The target is the DUF3104 domain-containing protein from Euhalothece natronophila.
Target sequence (possibly one domain of the protein): MSDENHTVFYGLRTEPDTDSPMQVAMVVNMGGDPLTVTLGDWLQLDLEEWEIAIASPGVTIEDLHAFELSDSQGVLLKPKKQ
Starting antibody Fv (H: is the heavy chain, L: the light chain, each numbered sequentially; target residues carry no prefix): VH: QVQLQQSGADLVRPGASVKLSCTASGFIFPGLSIHWVKQRPEQGLEWIGRINLYRGTAKYAPKFQDKATLTADTSSNTAYLQLSSLTSEDTAVYYCGRNNDKISWGQGTTLTVSS VL: DIVMTQSQKLMSTSVGDRVSITCKASQIVKNRLAWYQQKPGQSPKPLIYLASFRDTGVPDRFTGSGSGTDFTLTINNVQSDDLADYFCLQLLDYPFTFGAGTKLELK

Predicted structure:
């Protein structure tokens, strides 16, 4: 899902106070150059059901489907509340 | 890379029901959605609906809301399209596809409804 | 429903030519527009997504452009292998809707 200069993670986390595991996805640009990220293709996600939880300082996202990350920037996504 | 394998061609009688399958293999992200479309030569491609394999939730095109039922089995990574009360208008090739900013299709399943 | 119109049903071309295939949406679809190639007896093959991004393995002689309502697929240096049906798909709002297609054939 990622090449050697880009890292994609996702996982399940069980919270003591919830009945459902939480899934998150993360993309980080480790490649040195600015990168256009196409999350729907990269993560195979239905982006209508996901939202940004955390973004690195300086990240501007006008379109979740395609946006730019500078070197060492990343984003963390979480499922939208049902 | 996720591969989609669809069930084989089927020949059924009017009035019956049929259940077509679409199995995903390879590395599958949580939250993968499977779309279904119908293709006929005169009518082109029509989107039937989609189902989220993780949540099991489906959305339908209004035209297909009383014709199609989408279900999923997360243990086998298989999505199903059930078509009810079959008529000759249901004769078509049906594709499943995985969701992202493009849809990548399986090989298609030919359904023939004939008396 | 968003109507996707491909005004040219059939286009004749020669090997080596440049061809532009258009797709017009009845309302704004932003960049949620994909282009597909389909040959007889085959599944549609994705070419372009988000209006302008090439799918993996698609030659760079295929380019997508446009946004909003007016979209163009351009094929430079047409090859005989490019003779196929081409159609667009909007992926902004349900129900997702397809153009009727443009058949590219050799003069």
């Amino acid at each position: 899902m990622s090449d050697e200069n880009h890292t994609v993670f996702y996982g399940l986390r069980t919270e003591p106070d919830t009945d459902s595991p939480m899934q998150v996805a993360m993309v980080v640009n480790m490649g040195g150059d600015p990168l256009t990220v196409t999350l729907g293709d990269w993560l195979q996600l239905d982006l209508e059901e996901w939202e940004i939880a955390i973004a690195s300082p300086g990240v501007t996202i006008e379109d979740l489907h395609a946006f730019e990350l500078s070197d060492s920037q990343g984003v963390l996504l979480k499922p939208k509340k049902q | 890379q996720v591969q989609l394998q669809q069930s084989g061609a089927d020949l059924v009688r009017p009035g019956a029901s049929v259940k077509l399958s679409c199995t995903a293999s390879g590395f599958i992200f949580p939250g993968l959605s499977i779309h279904w479309v119908k293709q006929r030569p005169e009518q082109g491609l029509e989107w039937i609906g989609r189902i989220n394999l993780y949540r099991g939730t489906a959305k339908y095109a209004p035209k297909f809301q009383d014709k199609a039922t989408l279900t999923a089995d997360t243990s086998s990574n298989t999505a199903y399209l059930q078509l009810s009360s079959l008529t000759s208008e249901d004769t078509a090739v049906y594709y499943c596809g995985r969701n992202n900013d493009k849809i990548s299709w399986g090989q298609g399943t030919t359904l023939t409804v004939s008396s | 429903d968003i109507v996707m119109t491909q005004s040219q049903k059939l286009m004749s071309t020669s090997v080596g030519d440049r061809v532009s295939i258009t797709c017009k949406a009845s309302q704004i679809v932003k960049n949620r527009l994909a282009w597909y190639q389909q040959k007889p007896g085959q599944s549609p093959k994705p070419l372009i997504y988000l209006a302008s991004f090439r799918d993996t393995g698609v030659p760079d002689r295929f380019t997508g452009s446009g946004s909003g309502t007016d979209f163009t697929l351009t094929i430079n240096n047409v090859q005989s292998d490019d003779l196929a049906d081409y159609f667009c798909l909007q992926l902004l709002d349900y129900p997702f809707t397809f153009g009727a297609g443009t058949k590219l054939e050799l003069k």
Structures and changes in binding alike come from a structure prediction model, and nothing here was measured in a lab.

Trial 1. In the light chain, L:Arg32 in CDR-L1 forms a salt bridge with Asp63 and also hydrogen-bonds to and packs against His65. L:Leu50 in CDR-L2 packs on the same histidine. What happens with L:Arg32Ser / L:Leu50Asn, which puts two small polar side chains here?

Result: Predicted binding is far weaker, and the starting design remains the running best. The model no longer places either new residue with confidence, so there are no new contacts to read. One plausible reason is that a charge partner for Asp63 and a greasy contact with His65 disappear together; the pair cannot show which loss matters more.

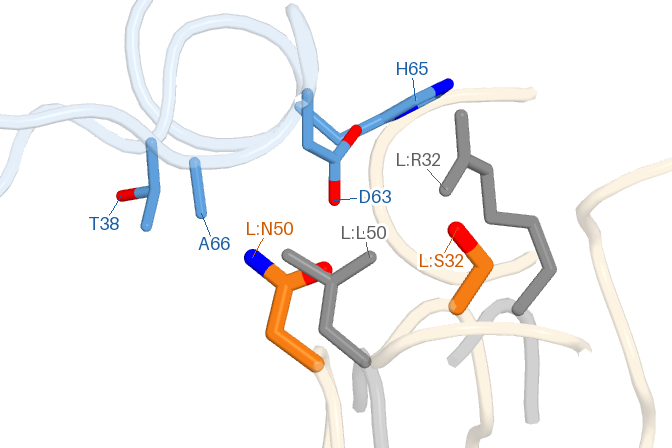
Close-up of L:Arg32Ser / L:Leu50Asn near target residues Thr38, Asp63, His65 and Ala66, with the old side chains gray, the new ones orange and the target blue. Here and below, any dashes link polar atoms that lie close in one sampled model; some don't hold up in repeat predictions, and the text doesn't count them.

Trial 2. Next to that arginine, L:Asn31 in CDR-L1 hydrogen-bonds to Asp63. Does L:Asn31Val, which trades a polar side chain for a nonpolar one, change anything?

Result: Hardly. Predicted affinity is about the same, and the running best stays as it was. Valine finds no lasting partner on the target, and a few contacts elsewhere go too, among them the salt bridge from L:Arg32 to Asp63. The hydrogen bond from L:Asn31 probably contributes little in this model.

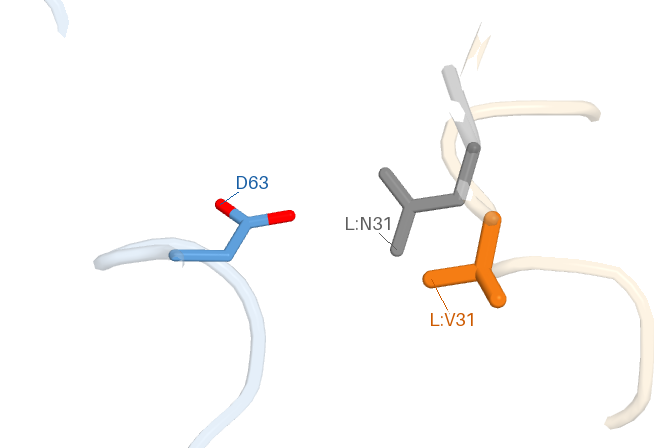
Close-up of L:Asn31Val beside target residue Asp63.

Trial 3. L:Leu50 packs on His65. Would a larger, aromatic side chain do more with that surface, as in L:Leu50Phe?

Result: This substitution is expected to reduce affinity sharply, and it is not carried forward. The model gives no trustworthy placement for the phenylalanine, so the contacts cannot explain the drop. The extra bulk may simply be hard to accommodate.

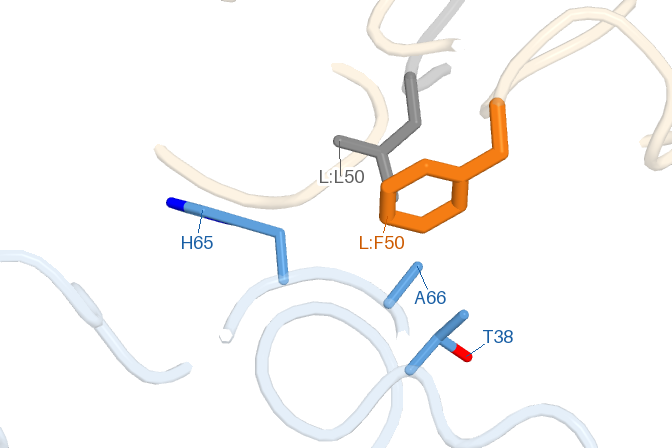
Close-up of L:Leu50Phe near target residues Thr38, His65 and Ala66.

Trial 4. Two heavy-chain positions change at once. H:Ser33 in CDR-H1 hydrogen-bonds to Asp46, while H:Asn99 in CDR-H3 has only slight contact with Gln44 and Leu45. What does H:Ser33Asn / H:Asn99Tyr do?

Result: Predicted binding is stronger, and both substitutions enter the running best. H:Asn33 now hydrogen-bonds to Asp46 and Glu49 and packs on Glu49, and H:Tyr99 packs on Asp46. There is a price: H:Arg50 loses its salt bridge with Asp46. Asparagine's longer polar side chain may suit this acidic patch, but the two changes arrived together and the gain cannot be divided between them.

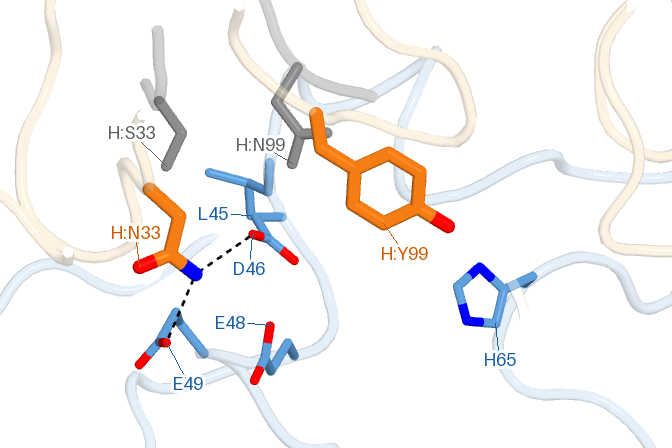
Close-up of H:Ser33Asn / H:Asn99Tyr near target residues Leu45, Asp46, Glu48, Glu49 and His65.

Trial 5. H:Asn52 in CDR-H2 makes only marginal contact with Glu49. Can it be swapped for a nonpolar residue, H:Asn52Ile?

Result: Predicted binding is weaker, so H:Asn52 stays. Isoleucine's own contact with Glu49 is just as slight, but two hydrogen bonds nearby are lost, H:Asn33 to Glu49 and L:Tyr94 to Glu48. A nonpolar side chain is probably a poor neighbor for acidic groups.

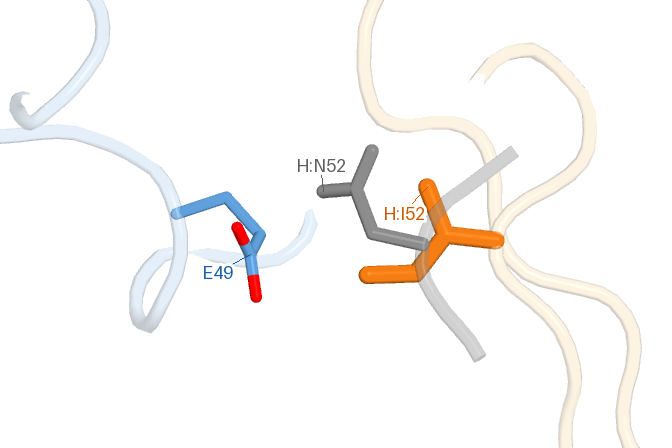
Close-up of H:Asn52Ile beside target residue Glu49.

Trial 6. In the running best, L:Leu50 packs on Thr38 as well as His65. How does the largest aromatic residue fare there, as L:Leu50Trp?

Result: Far weaker binding is predicted, and leucine is kept. Tryptophan has no confident placement, so its contacts say nothing useful. Its size is the likeliest problem.

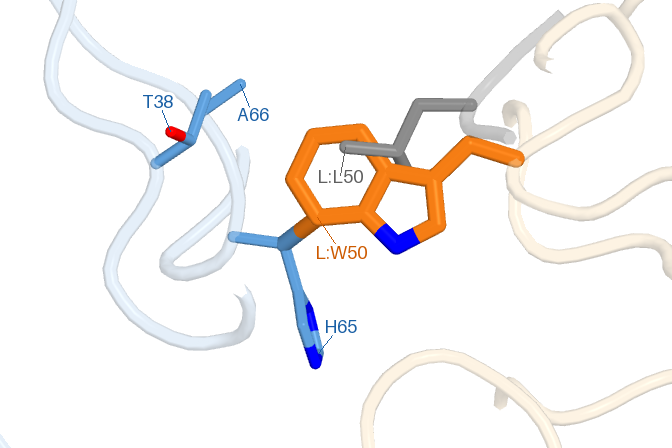
Close-up of L:Leu50Trp near target residues Thr38, His65 and Ala66.

Trial 7. H:Phe27 in CDR-H1 packed on Tyr10 in the starting design, but in the running best it has no lasting contact with the target. What if this idle aromatic becomes polar, as H:Phe27Gln?

Result: The substitution is expected to enhance affinity, and it joins the running best. Glutamine itself only grazes Tyr10, while the neighboring H:Phe29 now also packs on Gln23. Perhaps a polar side chain is simply more at ease than phenylalanine where there is little to pack against.

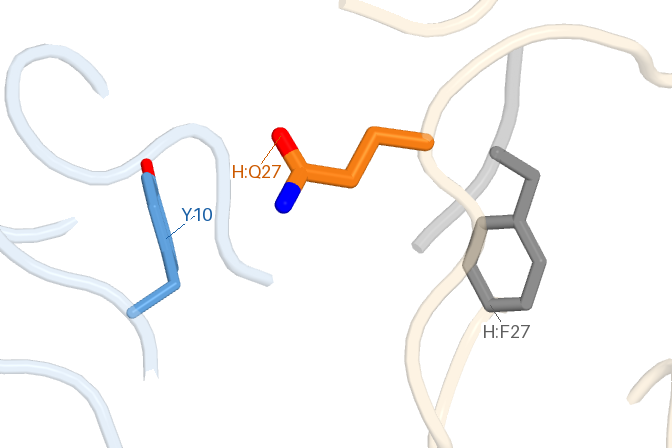
Close-up of H:Phe27Gln beside target residue Tyr10.

Trial 8. The running best now differs from the start at three heavy-chain positions. Does L:Leu50Phe, replacing the leucine that packs on Thr38 and His65, fare differently in this setting?

Result: No. Predicted binding is again far weaker, and the running best is unchanged. This time the phenylalanine is placed, and it packs on Thr38, His65 and Ala66, more of the target than leucine reached. H:Asp101 loses its packing on His65 and L:Asn31 its hydrogen bond to Asp63, but other hydrogen bonds appear. The contact list does not account for so large a drop; strain from the added bulk is a possibility it cannot confirm.

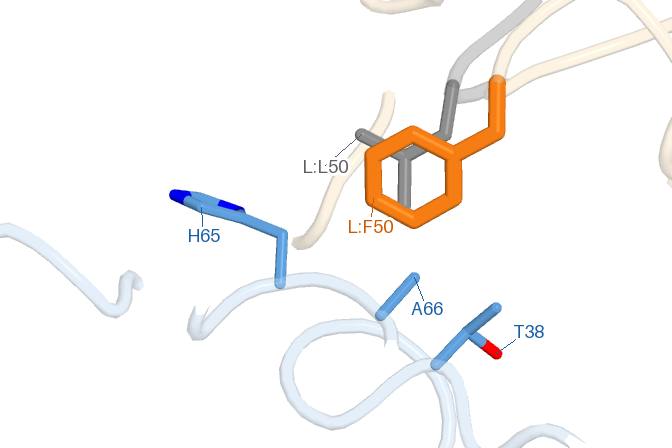
Close-up of L:Leu50Phe, in the updated design, near target residues Thr38, His65 and Ala66.

Trial 9. L:Arg32 still has its salt bridge with Asp63 and its hydrogen bond and packing with His65. How much does the charge matter, if L:Arg32Met keeps a long side chain but removes it?

Result: Predicted affinity is about the same, and arginine stays in the running best. Methionine keeps the packing on His65 and loses both polar contacts. H:Asp101 gains a hydrogen bond to the backbone of Asp41, while H:Tyr99 no longer packs on Asp46. Packing by a long side chain may make up for much of the lost charge.

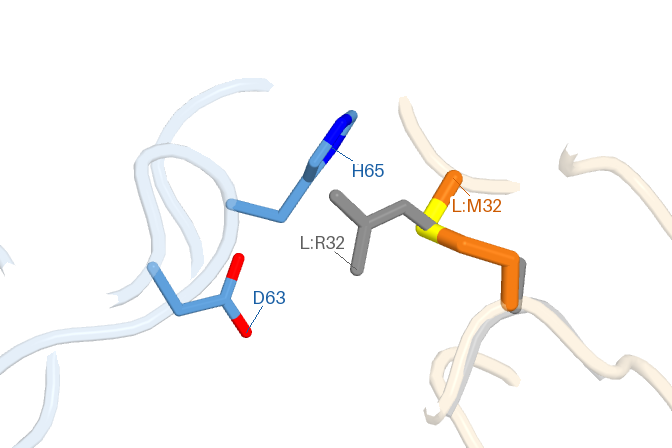
Close-up of L:Arg32Met near target residues Asp63 and His65.

Trial 10. H:Phe29 in CDR-H1 packs on Tyr10, Gln23, Leu45 and Trp50. What does shrinking it cost, with H:Phe29Thr?

Result: Surprisingly little. There is no clear change in predicted binding, and phenylalanine is retained. Threonine touches only Tyr10, so three of the four packing contacts vanish without a matching penalty. The contacts do not explain why.

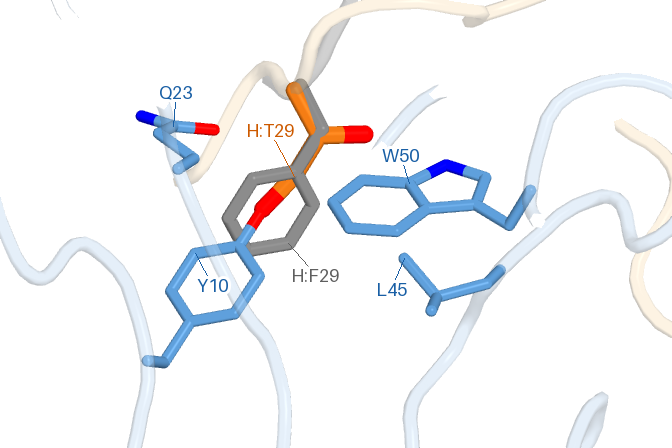
Close-up of H:Phe29Thr near target residues Tyr10, Gln23, Leu45 and Trp50.

Trial 11. H:Asn33 hydrogen-bonds to Asp46 and Glu49 and packs on Glu49. Could an aromatic ring take its place, as H:Asn33Phe?

Result: Predicted binding is far weaker, and asparagine stays. The phenylalanine is not placed confidently. It is bulkier than asparagine and its side chain cannot hydrogen-bond to the acidic residues, which probably makes it a poor match here.

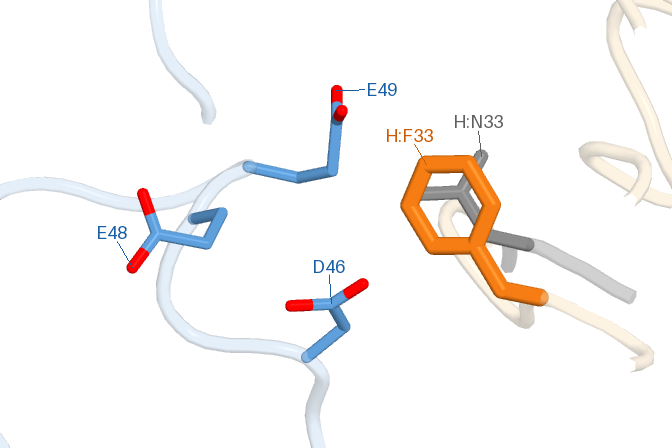
Close-up of H:Asn33Phe near target residues Asp46, Glu48 and Glu49.

Trial 12. H:Phe29 is still in place, packing on Tyr10, Gln23, Leu45 and Trp50. What does a flexible, nonaromatic but still hydrophobic side chain do there, as H:Phe29Met?

Result: Predicted binding is stronger, and methionine enters the running best. It packs on the same four target residues, and the adjacent H:Pro30 now packs on Trp50 too, though H:Arg55 no longer packs on Gln82. Methionine's flexibility may help it settle against this mixed surface, but the contacts barely separate it from phenylalanine.

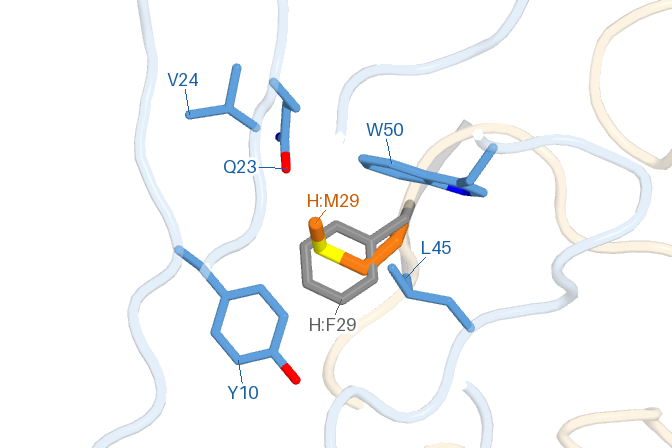
Close-up of H:Phe29Met near target residues Tyr10, Gln23, Val24, Leu45 and Trp50.

Trial 13. H:Arg50 in CDR-H2 forms a salt bridge with Glu48. Across the interface, L:Asp55 in CDR-L2 lies close to Asp41, which has the same charge. What is the net effect of H:Arg50Tyr / L:Asp55Ser, which removes a favorable charge pair and an unfavorable one together?

Result: The pair is expected to reduce affinity, and neither change is kept. Neither new residue holds a steady contact with the target, and L:Tyr94 loses its hydrogen bond to Glu48. Losing the arginine's positive charge beside acidic residues may outweigh any relief at Asp41, but the two effects were not separated.

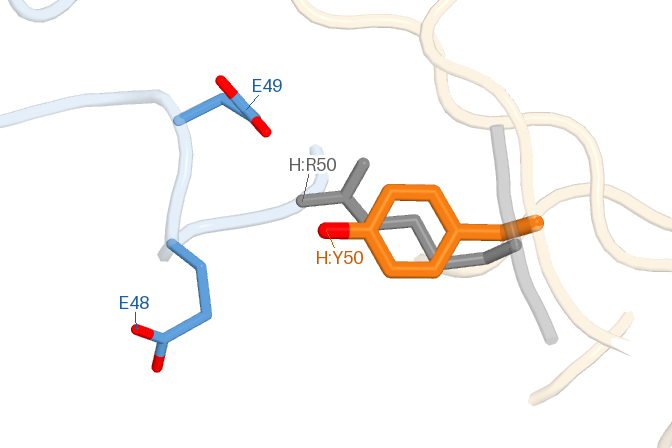
Close-up of H:Arg50Tyr near target residues Glu48 and Glu49.

Trial 14. H:Arg55 in CDR-H2 forms a salt bridge with Glu49, and L:Arg32 forms one with Asp63 besides its contacts with His65. What happens when both arginines go, in H:Arg55Leu / L:Arg32Asn?

Result: Predicted binding is far weaker, and both arginines stay. Neither replacement is placed with confidence. Two positive charges facing acidic residues are lost at once, a likely cause, though the trial cannot say which loss counts for more.

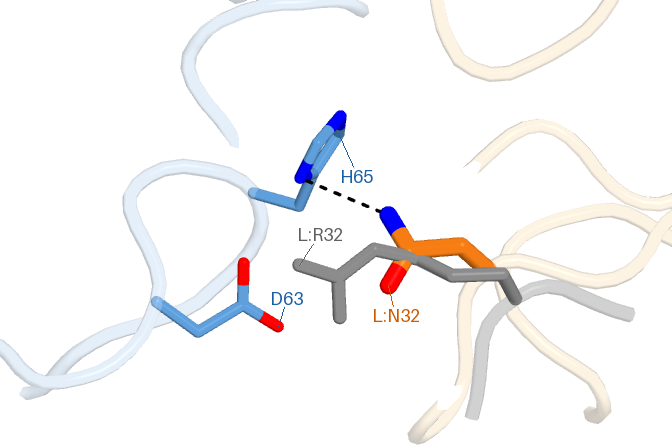
Close-up of L:Arg32Asn near target residues Asp63 and His65.

Trial 15. L:Leu50 packs on Thr38 and His65. Can a polar side chain of similar size replace it when L:Arg32 is left alone, as L:Leu50Asn?

Result: Predicted binding is weaker, and leucine remains. Asparagine hydrogen-bonds to the backbone of His65 but gives up the packing, and L:Arg32 loses its salt bridge with Asp63. New contacts from H:Asn33 and H:Arg50 to the acidic patch do not make up the difference. Hydrophobic packing is probably worth more here than one added hydrogen bond.

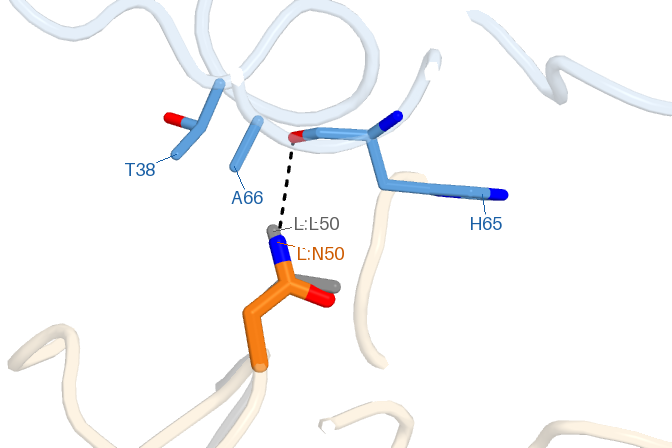
Close-up of L:Leu50Asn near target residues Thr38, His65 and Ala66.

The overall best is therefore the design from trial 12, which carries H:Ser33Asn, H:Asn99Tyr, H:Phe27Gln and H:Phe29Met. Its predicted binding is far stronger than that of the starting design, though the model is only moderately confident in the interface.
Final design: VH: QVQLQQSGADLVRPGASVKLSCTASGQIMPGLNIHWVKQRPEQGLEWIGRINLYRGTAKYAPKFQDKATLTADTSSNTAYLQLSSLTSEDTAVYYCGRYNDKISWGQGTTLTVSS VL: DIVMTQSQKLMSTSVGDRVSITCKASQIVKNRLAWYQQKPGQSPKPLIYLASFRDTGVPDRFTGSGSGTDFTLTINNVQSDDLADYFCLQLLDYPFTFGAGTKLELK

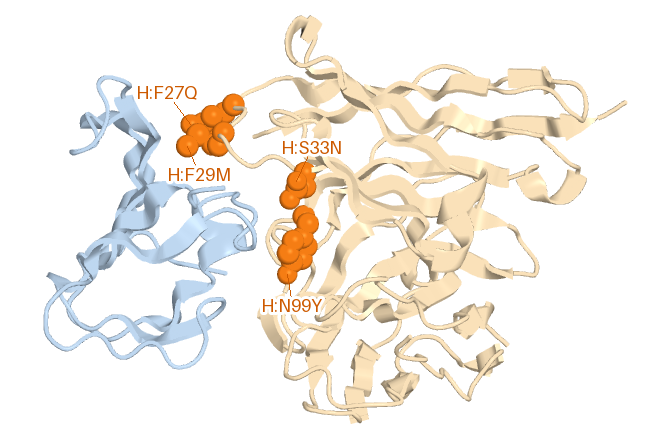
The whole final complex, with the target pale blue, the binder pale orange and the side chains that differ from the start shown as orange spheres.

What does this target want from a binder? Much of its surface here is acidic, and the predictions favor meeting it with positive and polar side chains. In the final model H:Arg50 and H:Lys59 pair with Glu48, H:Arg55 with Glu49, H:Lys102 with Asp41 and L:Arg32 with Asp63. Replacing H:Arg50 or H:Arg55 came with weaker predicted binding, but always alongside a second change, so their separate worth is unsettled. L:Arg32 is less strict: methionine alone is tolerated, while serine and asparagine were tried only in losing pairs.

At H:33 the predictions favor asparagine over phenylalanine; its advantage over serine is unproven, because it came in together with H:Tyr99. H:Asn52 is better left polar than made into isoleucine.

L:Leu50 is the most demanding position tested. Phenylalanine, tryptophan and asparagine all lower predicted binding, so a medium-sized hydrophobic side chain is the safest choice against Thr38 and His65. At H:29, methionine is favored over phenylalanine, and threonine does about as well as phenylalanine. At H:27, glutamine is favored over phenylalanine.

The things to avoid, then, are large aromatics at L:50 and H:33, a nonpolar residue at H:52, and giving up several arginines at once. L:Asp55 still sits near the like-charged Asp41, and since it was changed only together with H:Arg50, whether replacing it alone would help remains an open question.